Researcher: The target is the ribosomal protein S18 acetylase RimI from Pseudomonadota, an enzyme that acetylates ribosomal protein S18. The site is awkward: a greasy, aromatic patch made by Y92, V129, M130, F131 and Y175, with charged residues such as R64, E87, K127, R153, R161 and E177 around it. A binder has to cover the grease without stranding the charges. Here are the two chains.

Target: MVTIRQNAFDFSRFTLKNATPDHCDDICKLVNMTYRGKAGWTRETDIISGNRTHIGEITAAMSRPDAQFLVVYRERLLAACIYLAKEQQHAYIGFFSVHPNFQGRGIGKHVLQQAEIIAKQQLQARKIVMFVVSQRHELIAFYQRRGYQRTDRIEEYPLHRGIGTPRVHGLTIEYLEKYIEKLV
Starting binder: QSTSEVIANVMFYFYIYFLAYMIGISPELTQRIVDFLRERRDEYRARFRRLSYEEALALVRELAAEVAR

This is the structural model for those sequences.
Amino acid sequence: MVTIRQNAFDFSRFTLKNATPDHCDDICKLVNMTYRGKAGWTRETDIISGNRTHIGEITAAMSRPDAQFLVVYRERLLAACIYLAKEQQHAYIGFFSVHPNFQGRGIGKHVLQQAEIIAKQQLQARKIVMFVVSQRHELIAFYQRRGYQRTDRIEEYPLHRGIGTPRVHGLTIEYLEKYIEKLV
Amino acid sequence: QSTSEVIANVMFYFYIYFLAYMIGISPELTQRIVDFLRERRDEYRARFRRLSYEEALALVRELAAEVAR
């Protein structure tokens, strides 16, 4: 008898599903918590005050017909979320968050891989694009390990969207991209 | 088209959806506003970039009335 390994069963319990409006509060809390939790480890809390997002942004993002908010629940706990929006032959990734209880266990990699497959198969995207606050070096390294490349484009942080107040001068964002045409 | 320009377009339409939500415009009417803007993107991106939040809300109300006709 072949024993199925525990790791295979654990990842099957972390399958992305489309969010519903009932999930908006949980998504908003997770994004703000992981912004602070991630920044509480290092940098966004030190350089941005206030919430990362608010319920209106999440609800509006979810209402966009060419986009998908995707969630993973473990029981009643939102373990991860990620957002995909189509723009021509590209897919934008945003709002990617993994609950601290599930960080450091490969869940982030698993969730991102699922989102990339969805972007290719459902959105028919050739390339994934995203931006990351430049000072979040650990997050950028995570994406680079997943095959994302920096574009060397650096821009000022977009202050006019009601998302936090910079604590430091010179806050910037960087753009990352990954070609996904070869994903199976 | 560069990755930064792709993201700028995505973020522009996000802002429209957000403003419309804040003033109670239905998702269906909001999509009609976005469709109207896709043909006039560069002009309206430039206009919205210059506006305060309150001015942006007012412009979305005007656009809603325009596409509702």

Modeller: The binder is a 69-residue minibinder, and its first helix does most of the work. I7 sits over the greasy patch, T3 and S4 lie towards one end of it, and Y17, F18 and Y21 run along the target's 54–65 stretch. Both the structures and the binding effects we discuss are plausible predictions, not measurements.

Researcher: Round 1 makes two changes on the first helix: S to D at position 4 and Y to W at position 17. What were the old residues doing?

Modeller: S4 hydrogen-bonds to the target's R153 and rests against Y175, while Y17 lies on R64 and P65. The pair is predicted to bind worse, so the start remains the best design so far. D4 does form a salt bridge with R153, but it also comes near the target's E155, and that like charge may offset the gain. W17 keeps its old neighbours and adds S63. Elsewhere, I7 loses Y92. The pair can't tell us which change is to blame.

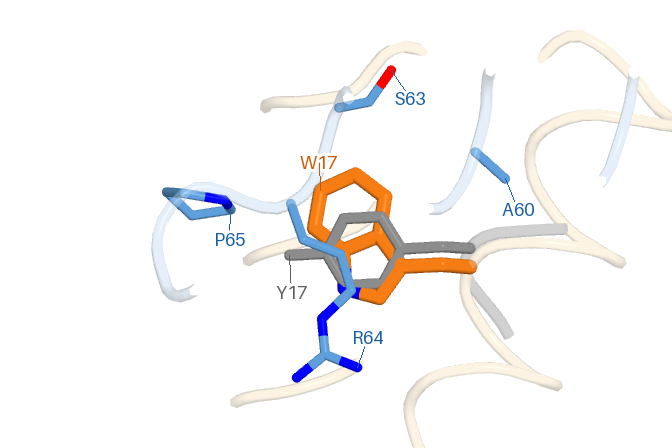
Y17W, with the old side chain in gray, the new one in orange and the target's A60, S63, R64 and P65 in blue. Here and below, any dashes link polar atoms that lie close in one sampled model; only those that persist from model to model count as bonds in the text.

Researcher: Round 2 goes back to the start and tries T to L at position 3 with F to M at position 14.

Modeller: T3 hydrogen-bonds to the target's K127 and E177 and touches V129. F14 rests on A61. Together the changes underperform in silico, and the start stays in place. L3 still has plenty of contact, with V129, T151, Y175 and E177, but it has lost both hydrogen bonds. Leucine can't replace them, which probably hurts beside two charged residues. M14 moves to R64, Y83 and F95, and its share of the result is unknown.

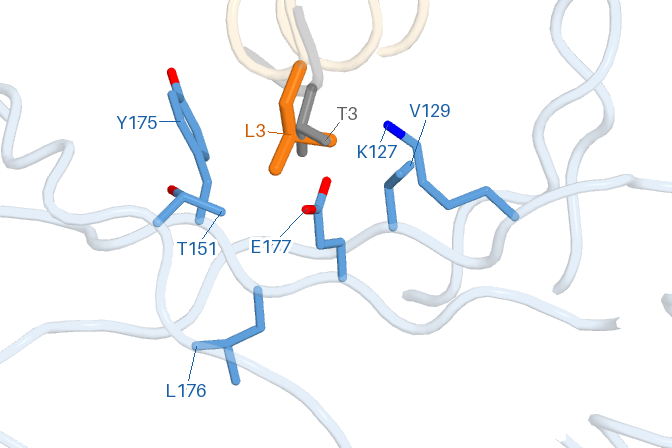
T3L beside the target's K127, V129, T151, Y175, L176 and E177.

Researcher: Round 3 brings in two large aromatics: V to W at position 6 and Y to W at position 13.

Modeller: V6 sits against the target's E87 and H90, and Y13 only grazes R64 and E87. The modelled interaction gets much weaker, so neither change is kept. The prediction gives no dependable placement for this variant, so its new contacts can't be read. Tryptophan is far bulkier than valine, and crowding at position 6 is a reasonable guess, but only a guess.

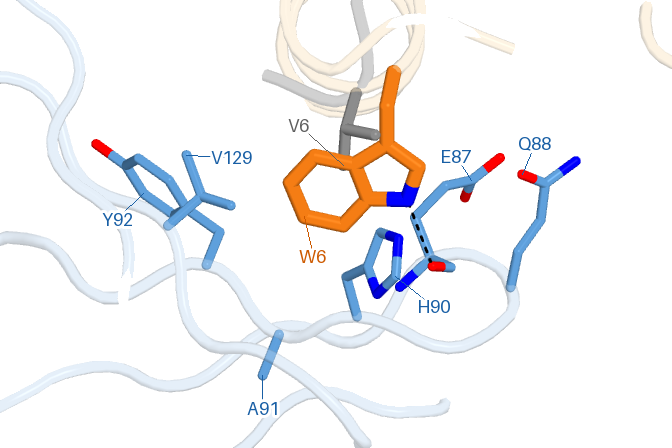
V6W, drawn with the target's E87, Q88, H90, A91, Y92 and V129.

Researcher: Round 4 trims instead: S to G at position 4 and I to V at position 7.

Modeller: S4 has its hydrogen bond to R153, and I7 covers Y92, V129, M130, F131 and Y175, the heart of the greasy patch. The pair is predicted to be harmless, with no real difference either way, and the start is retained. V7 keeps every one of I7's contacts despite being smaller. G4 has little left to offer R153 and Y175, though the binder's S2 picks up a hydrogen bond to R153, which may make up for it. M11 loses its backbone hydrogen bond to R161.

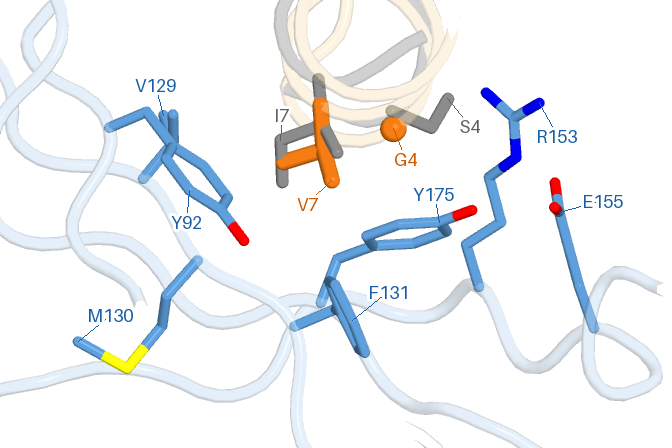
I7V and S4G, with the target's Y92, V129, M130, F131, R153, E155 and Y175.

Researcher: Round 5 changes V to Q at position 6 and R to E at position 38. R38 is on the second helix, isn't it?

Modeller: Yes, and it sits near the target's R64, like charge facing like charge, so an acid there looks sensible on paper. V6 is still against E87 and H90. The pair is computed to be strongly unfavorable, and the start stands. Again there is no trustworthy pose to inspect. Swapping a greasy side chain for a polar one at position 6 may contribute, but the charge reversal at 38 came with it.

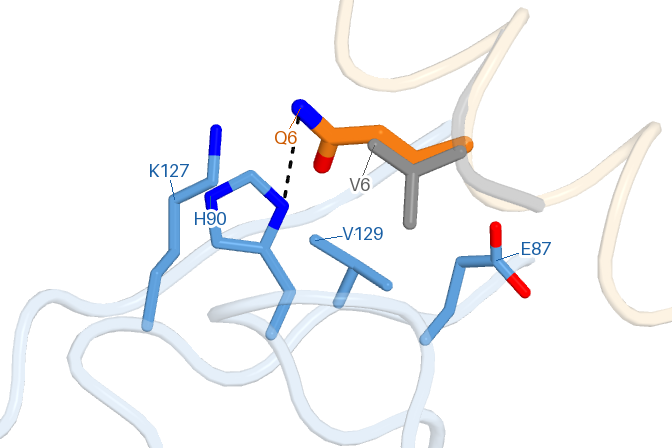
V6Q near the target's E87, H90, K127 and V129.

Researcher: Round 6 tries S to P at position 4 and V to M at position 10.

Modeller: S4 is the R153 hydrogen-bonder. V10 touches E87 and Y92, and its backbone hydrogen-bonds to R64. The result is level with the best design so far, so nothing is carried forward. P4 still rests on R153 and Y175 but has no hydrogen bond. M10, being longer, reaches A85 and K86 as well as E87 and Y92, while the backbone bond to R64 is gone. Extra contact in one place may simply be balancing losses in others.

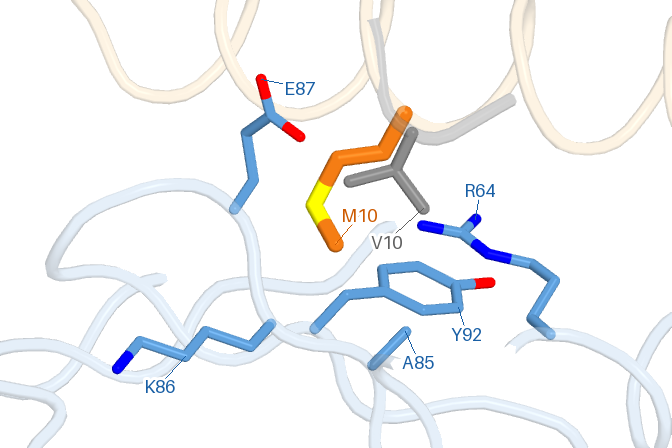
V10M beside the target's R64, A85, K86, E87 and Y92.

Researcher: In round 7, M becomes F at position 11 and Y becomes Q at position 17.

Modeller: M11 touches the target's Y92, F131 and R161, with a backbone hydrogen bond to R161. Y17 lies over R64 and P65. This variant is predicted to bind worse, and the start is kept. Its placement is too uncertain to give contacts. Glutamine lacks the aromatic ring that Y17 laid over R64 and P65, which may matter, but the change at 11 can't be ruled out.

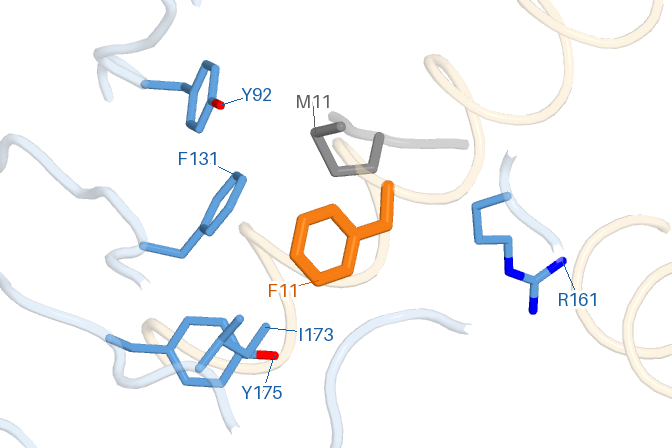
M11F, with the target's Y92, F131, R161, I173 and Y175.

Researcher: Round 8 puts Y in place of Q at position 1 and S in place of Y at position 15.

Modeller: Q1 has only slight contact with the target's Q88 and H90, whereas Y15 lies on R161. The pair is computed to be unfavorable, so the start still leads. Y1 now settles on Q88, and V6 gains V129. S15 still meets R161, but with a much smaller surface, and M11 loses its backbone hydrogen bond to that same arginine. Weaker cover of R161 is the likeliest reading.

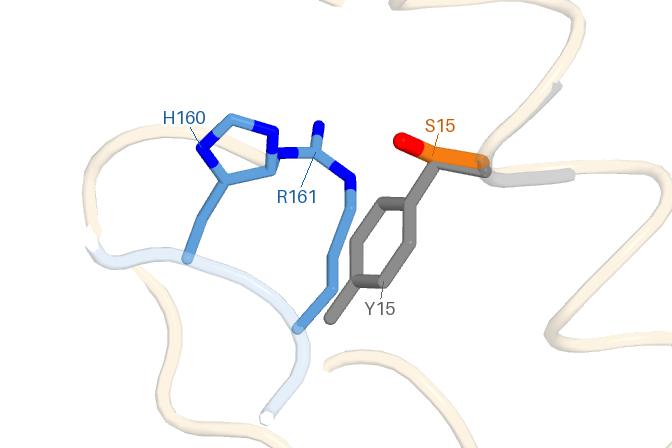
Y15S near the target's H160 and R161.

Researcher: Round 9 combines two changes seen before with other partners: I to V at position 7 and Y to W at position 17.

Modeller: I7 covers the greasy patch, and Y17 touches R64 and P65. Together they outperform the start in silico, and this becomes the best design so far. V7 holds all five of I7's contacts, and W17 adds S63 to its two. The broader aromatic surface of tryptophan may help. In round 1 the same W17 came with D4 and lost, which casts some suspicion on D4, though no round tests either change alone.

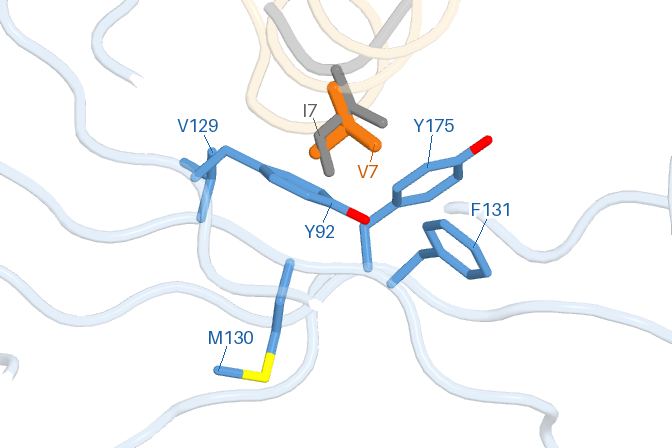
I7V over the target's Y92, V129, M130, F131 and Y175.

Researcher: From that design, round 10 changes W back to Y at position 17 and F to L at position 18.

Modeller: W17 touches S63, R64 and P65, and F18 rests on G56 and E57. The modelled interaction is essentially unchanged, so W17 and F18 stay. Y17 gives up S63, while L18 keeps E57 and exchanges G56 for A60. Both new residues are still greasy enough to cover this stretch, which may be why little changes.

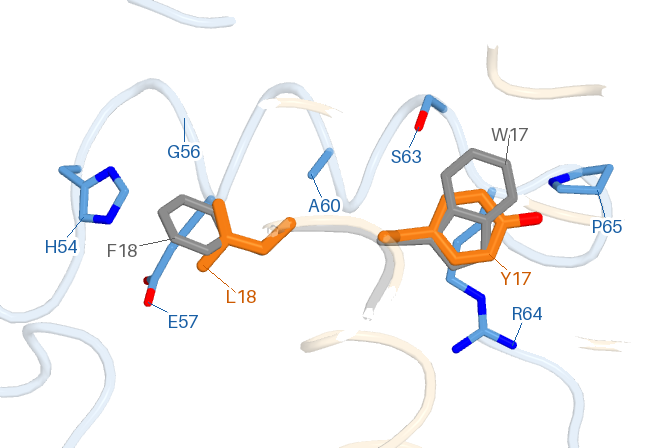
F18L and W17Y, with the target's H54, G56, E57, A60, S63, R64 and P65.

Researcher: Round 11 introduces charge twice: V to R at position 6 and V to D at position 10.

Modeller: V6 lies against E87 and H90, V10 against E87 and Y92. The pair is predicted to be very harmful, and the round 9 design remains the best. No reliable pose comes out, so the contacts don't settle the cause. An acid at position 10 would probably be repelled by the target's E87. R6 might have been expected to like that glutamate, yet any such benefit doesn't rescue the pair.

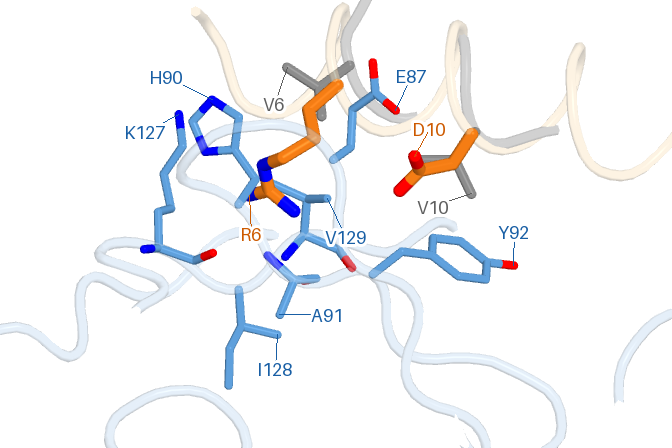
V10D and V6R, laid onto the earlier design's pose, with the target's E87, H90, A91, Y92, K127, I128 and V129.

Researcher: Round 12 goes smaller at the same spot, V to A at position 10, with R to N at position 49 on the second helix.

Modeller: V10 touches E87 and Y92, and R49 has only a light brush with H160. The pair is predicted to bind better and is carried forward as the best design so far. A10 keeps both of V10's contacts. N49 is still marginal, lightly meeting H160 and R161. Around them, V6 gains V129, M11 swaps Y92 for P158, and Y13 reaches E87. A smaller residue at 10 may let its neighbours settle closer, but the change at 49 shares the result.

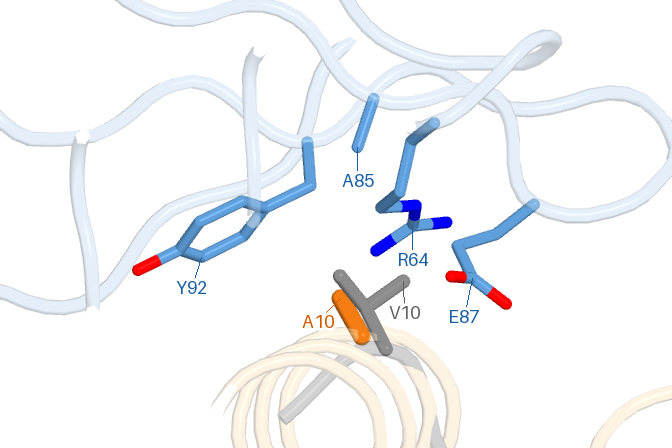
V10A beside the target's R64, A85, E87 and Y92.

Researcher: Round 13 tests the greasy patch directly, with V to S at position 7, alongside F to W at position 12.

Modeller: V7 covers Y92, V129, M130, F131 and Y175. F12 has only slight contact with R161. The variant underperforms badly in silico, and the round 12 design is kept. There is no dependable pose to read. Serine is small and polar, a poor match for so greasy a surface, so the change at 7 is a fair suspect, with W12 unresolved.

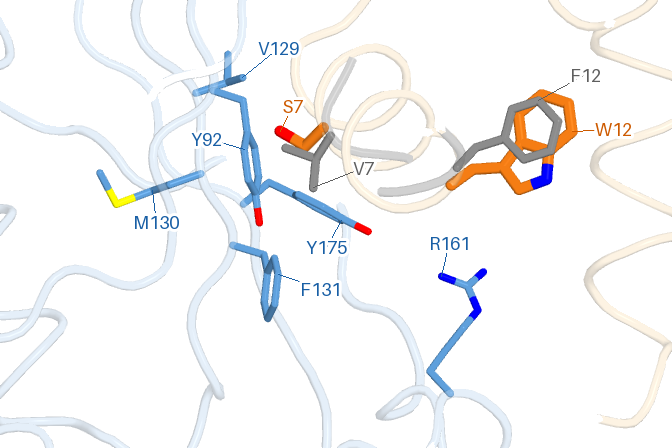
V7S and F12W, with the target's Y92, V129, M130, F131, R161 and Y175.

Researcher: Round 14 replaces F with D at position 14 and R with N at position 41.

Modeller: F14 rests on the target's E57, Y83 and F95, while R41 has a faint contact with Q88. The pair is computed to be favorable and becomes the best design so far. D14 forms a salt bridge with R64 and a hydrogen bond to Y83. N41 has no lasting contact with the target, and Y13 lets go of E87. Pairing an acid with R64 is the likely benefit, since that arginine already has the binder's R38 nearby.

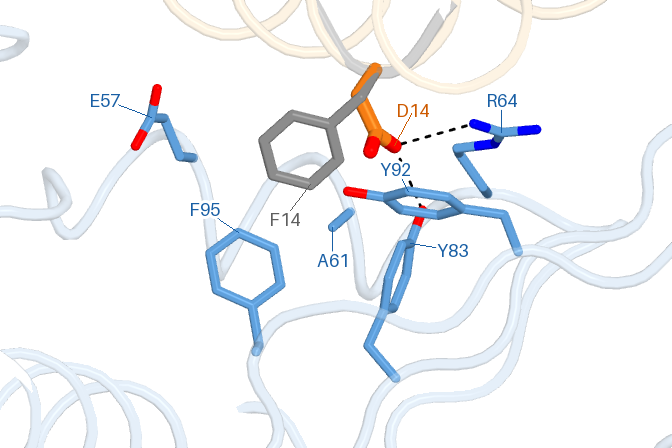
F14D, with the target's E57, A61, R64, Y83, Y92 and F95.

Researcher: Round 15 goes larger on the greasy patch, V to Y at position 7, and changes R to N at position 38.

Modeller: V7 still covers its five residues. R38 now forms salt bridges with the target's D66 and E87, although R64 is still close by. The modelled interaction gets far weaker, and the round 14 design stays. The pose can't be trusted in detail. Tyrosine may be too big for a place that valine fills, and asparagine has no charge to offer D66 and E87. Either loss, or both, could be responsible.

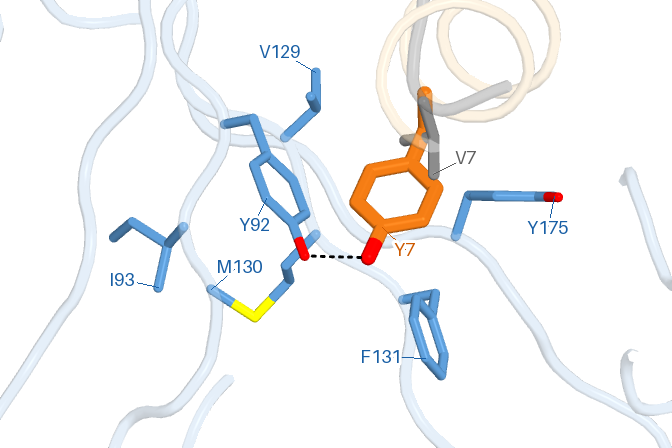
V7Y, with the target's Y92, I93, V129, M130, F131 and Y175.

Researcher: Round 16 has S to P at position 4 again, now with A to G at position 10.

Modeller: S4 rests on R153 and Y175, and A10 on Y92. This pair is predicted to bind far worse, so neither change is kept. With no reliable pose, the contacts don't explain it. P4 was harmless alongside M10 in round 6, which points some suspicion at G10, but the design around them has changed since then.

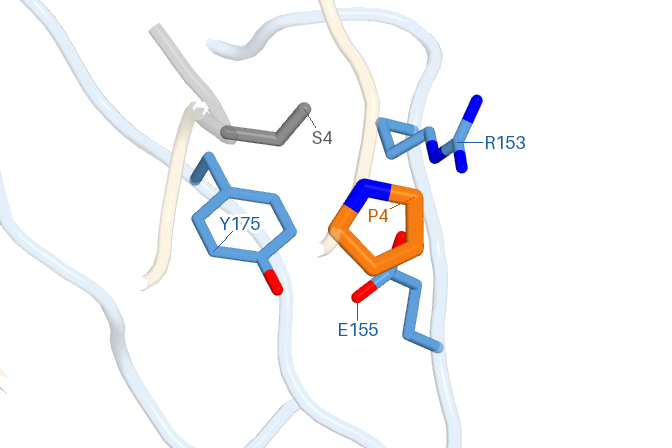
S4P, laid onto the earlier design's pose, near the target's R153, E155 and Y175.

Researcher: Round 17 puts Y in place of A at position 10 and K in place of R at position 38.

Modeller: A10 touches Y92, and R38 bridges to D66 and E87. The pair is predicted to be harmful, and the round 14 design holds. Y10 gains a good deal locally: A85, K86, E87 and Y92, plus hydrogen bonds from its side chain to the backbone of E87 and H90. But D14 loses its contact and hydrogen bond with Y83, V6 loses V129, and K38 keeps only the E87 bridge. M11 gains I173. The bulk of tyrosine may be disturbing its neighbours.

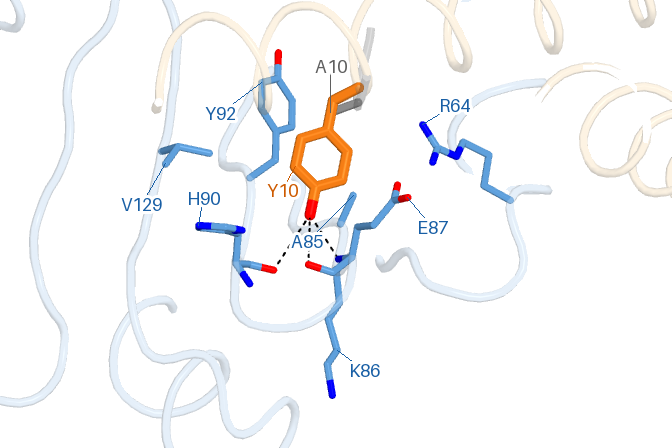
A10Y, with the target's R64, A85, K86, E87, H90, Y92 and V129.

Researcher: Round 18 changes T to Y at position 3 and Y to Q at position 53, on the third helix.

Modeller: T3 hydrogen-bonds to K127 and E177 and touches V129 and T151. Y53 lies on G162. The pair is computed to be highly unfavorable and is set aside. Y3 keeps T151 and E177 but loses both hydrogen bonds, and Q53 barely meets R161. M22 also loses H54, and R38 loses its bridge to D66. The missing hydrogen bonds probably matter, though Q53 may share the blame.

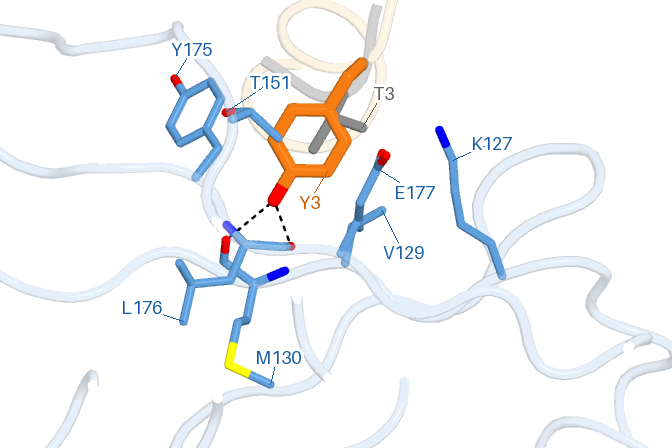
T3Y, with the target's K127, V129, M130, T151, Y175, L176 and E177.

Researcher: So which design finishes on top?

Modeller: The one from round 14, predicted to bind far better than the start. It carries I7V, V10A, F14D, Y17W, R41N and R49N.

Final binder: QSTSEVVANAMFYDYIWFLAYMIGISPELTQRIVDFLRERNDEYRARFNRLSYEEALALVRELAAEVAR

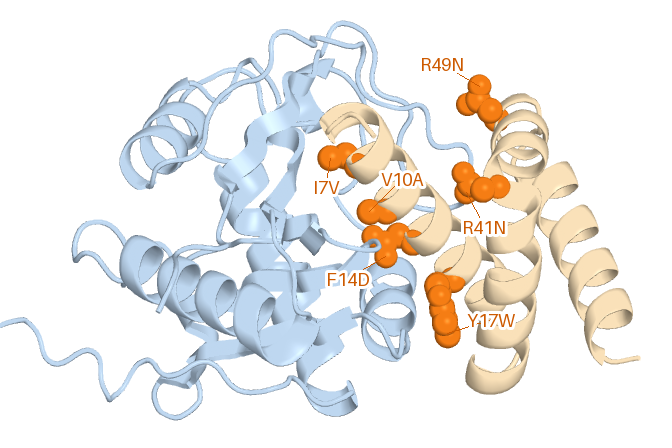
The whole final complex, with the target in pale blue, the binder in pale orange and the side chains that differ from the start as orange spheres.

Researcher: What does this target want from a binder, then?

Modeller: The predictions favor a first helix with a greasy centre and well-placed polar residues around it. At position 7, use a mid-sized aliphatic: valine or isoleucine covers the Y92–F131–Y175 patch, while the variants with serine or tyrosine fail badly. Keep valine at 6, since tryptophan, glutamine and arginine all came with large losses. At 10, stay small: alanine is in the best design, and the variants with aspartate, glycine or tyrosine all lose.

Keep threonine at 3 for its hydrogen bonds to K127 and E177. Position 4 is more forgiving, though an acid there risks E155. An acid at 14 suits R64 and Y83, and arginine at 38 suits D66 and E87. At 17, an aromatic suits R64 and P65, with tryptophan or tyrosine both workable, and at 18 phenylalanine or leucine will do. Tyrosine at 15 and 53 also looks worth keeping.

Avoid bulk at 6 and 10, polar residues on the greasy patch, and an acid facing E87. Since every round changed two positions at once, these are leanings to test one change at a time, not settled rules.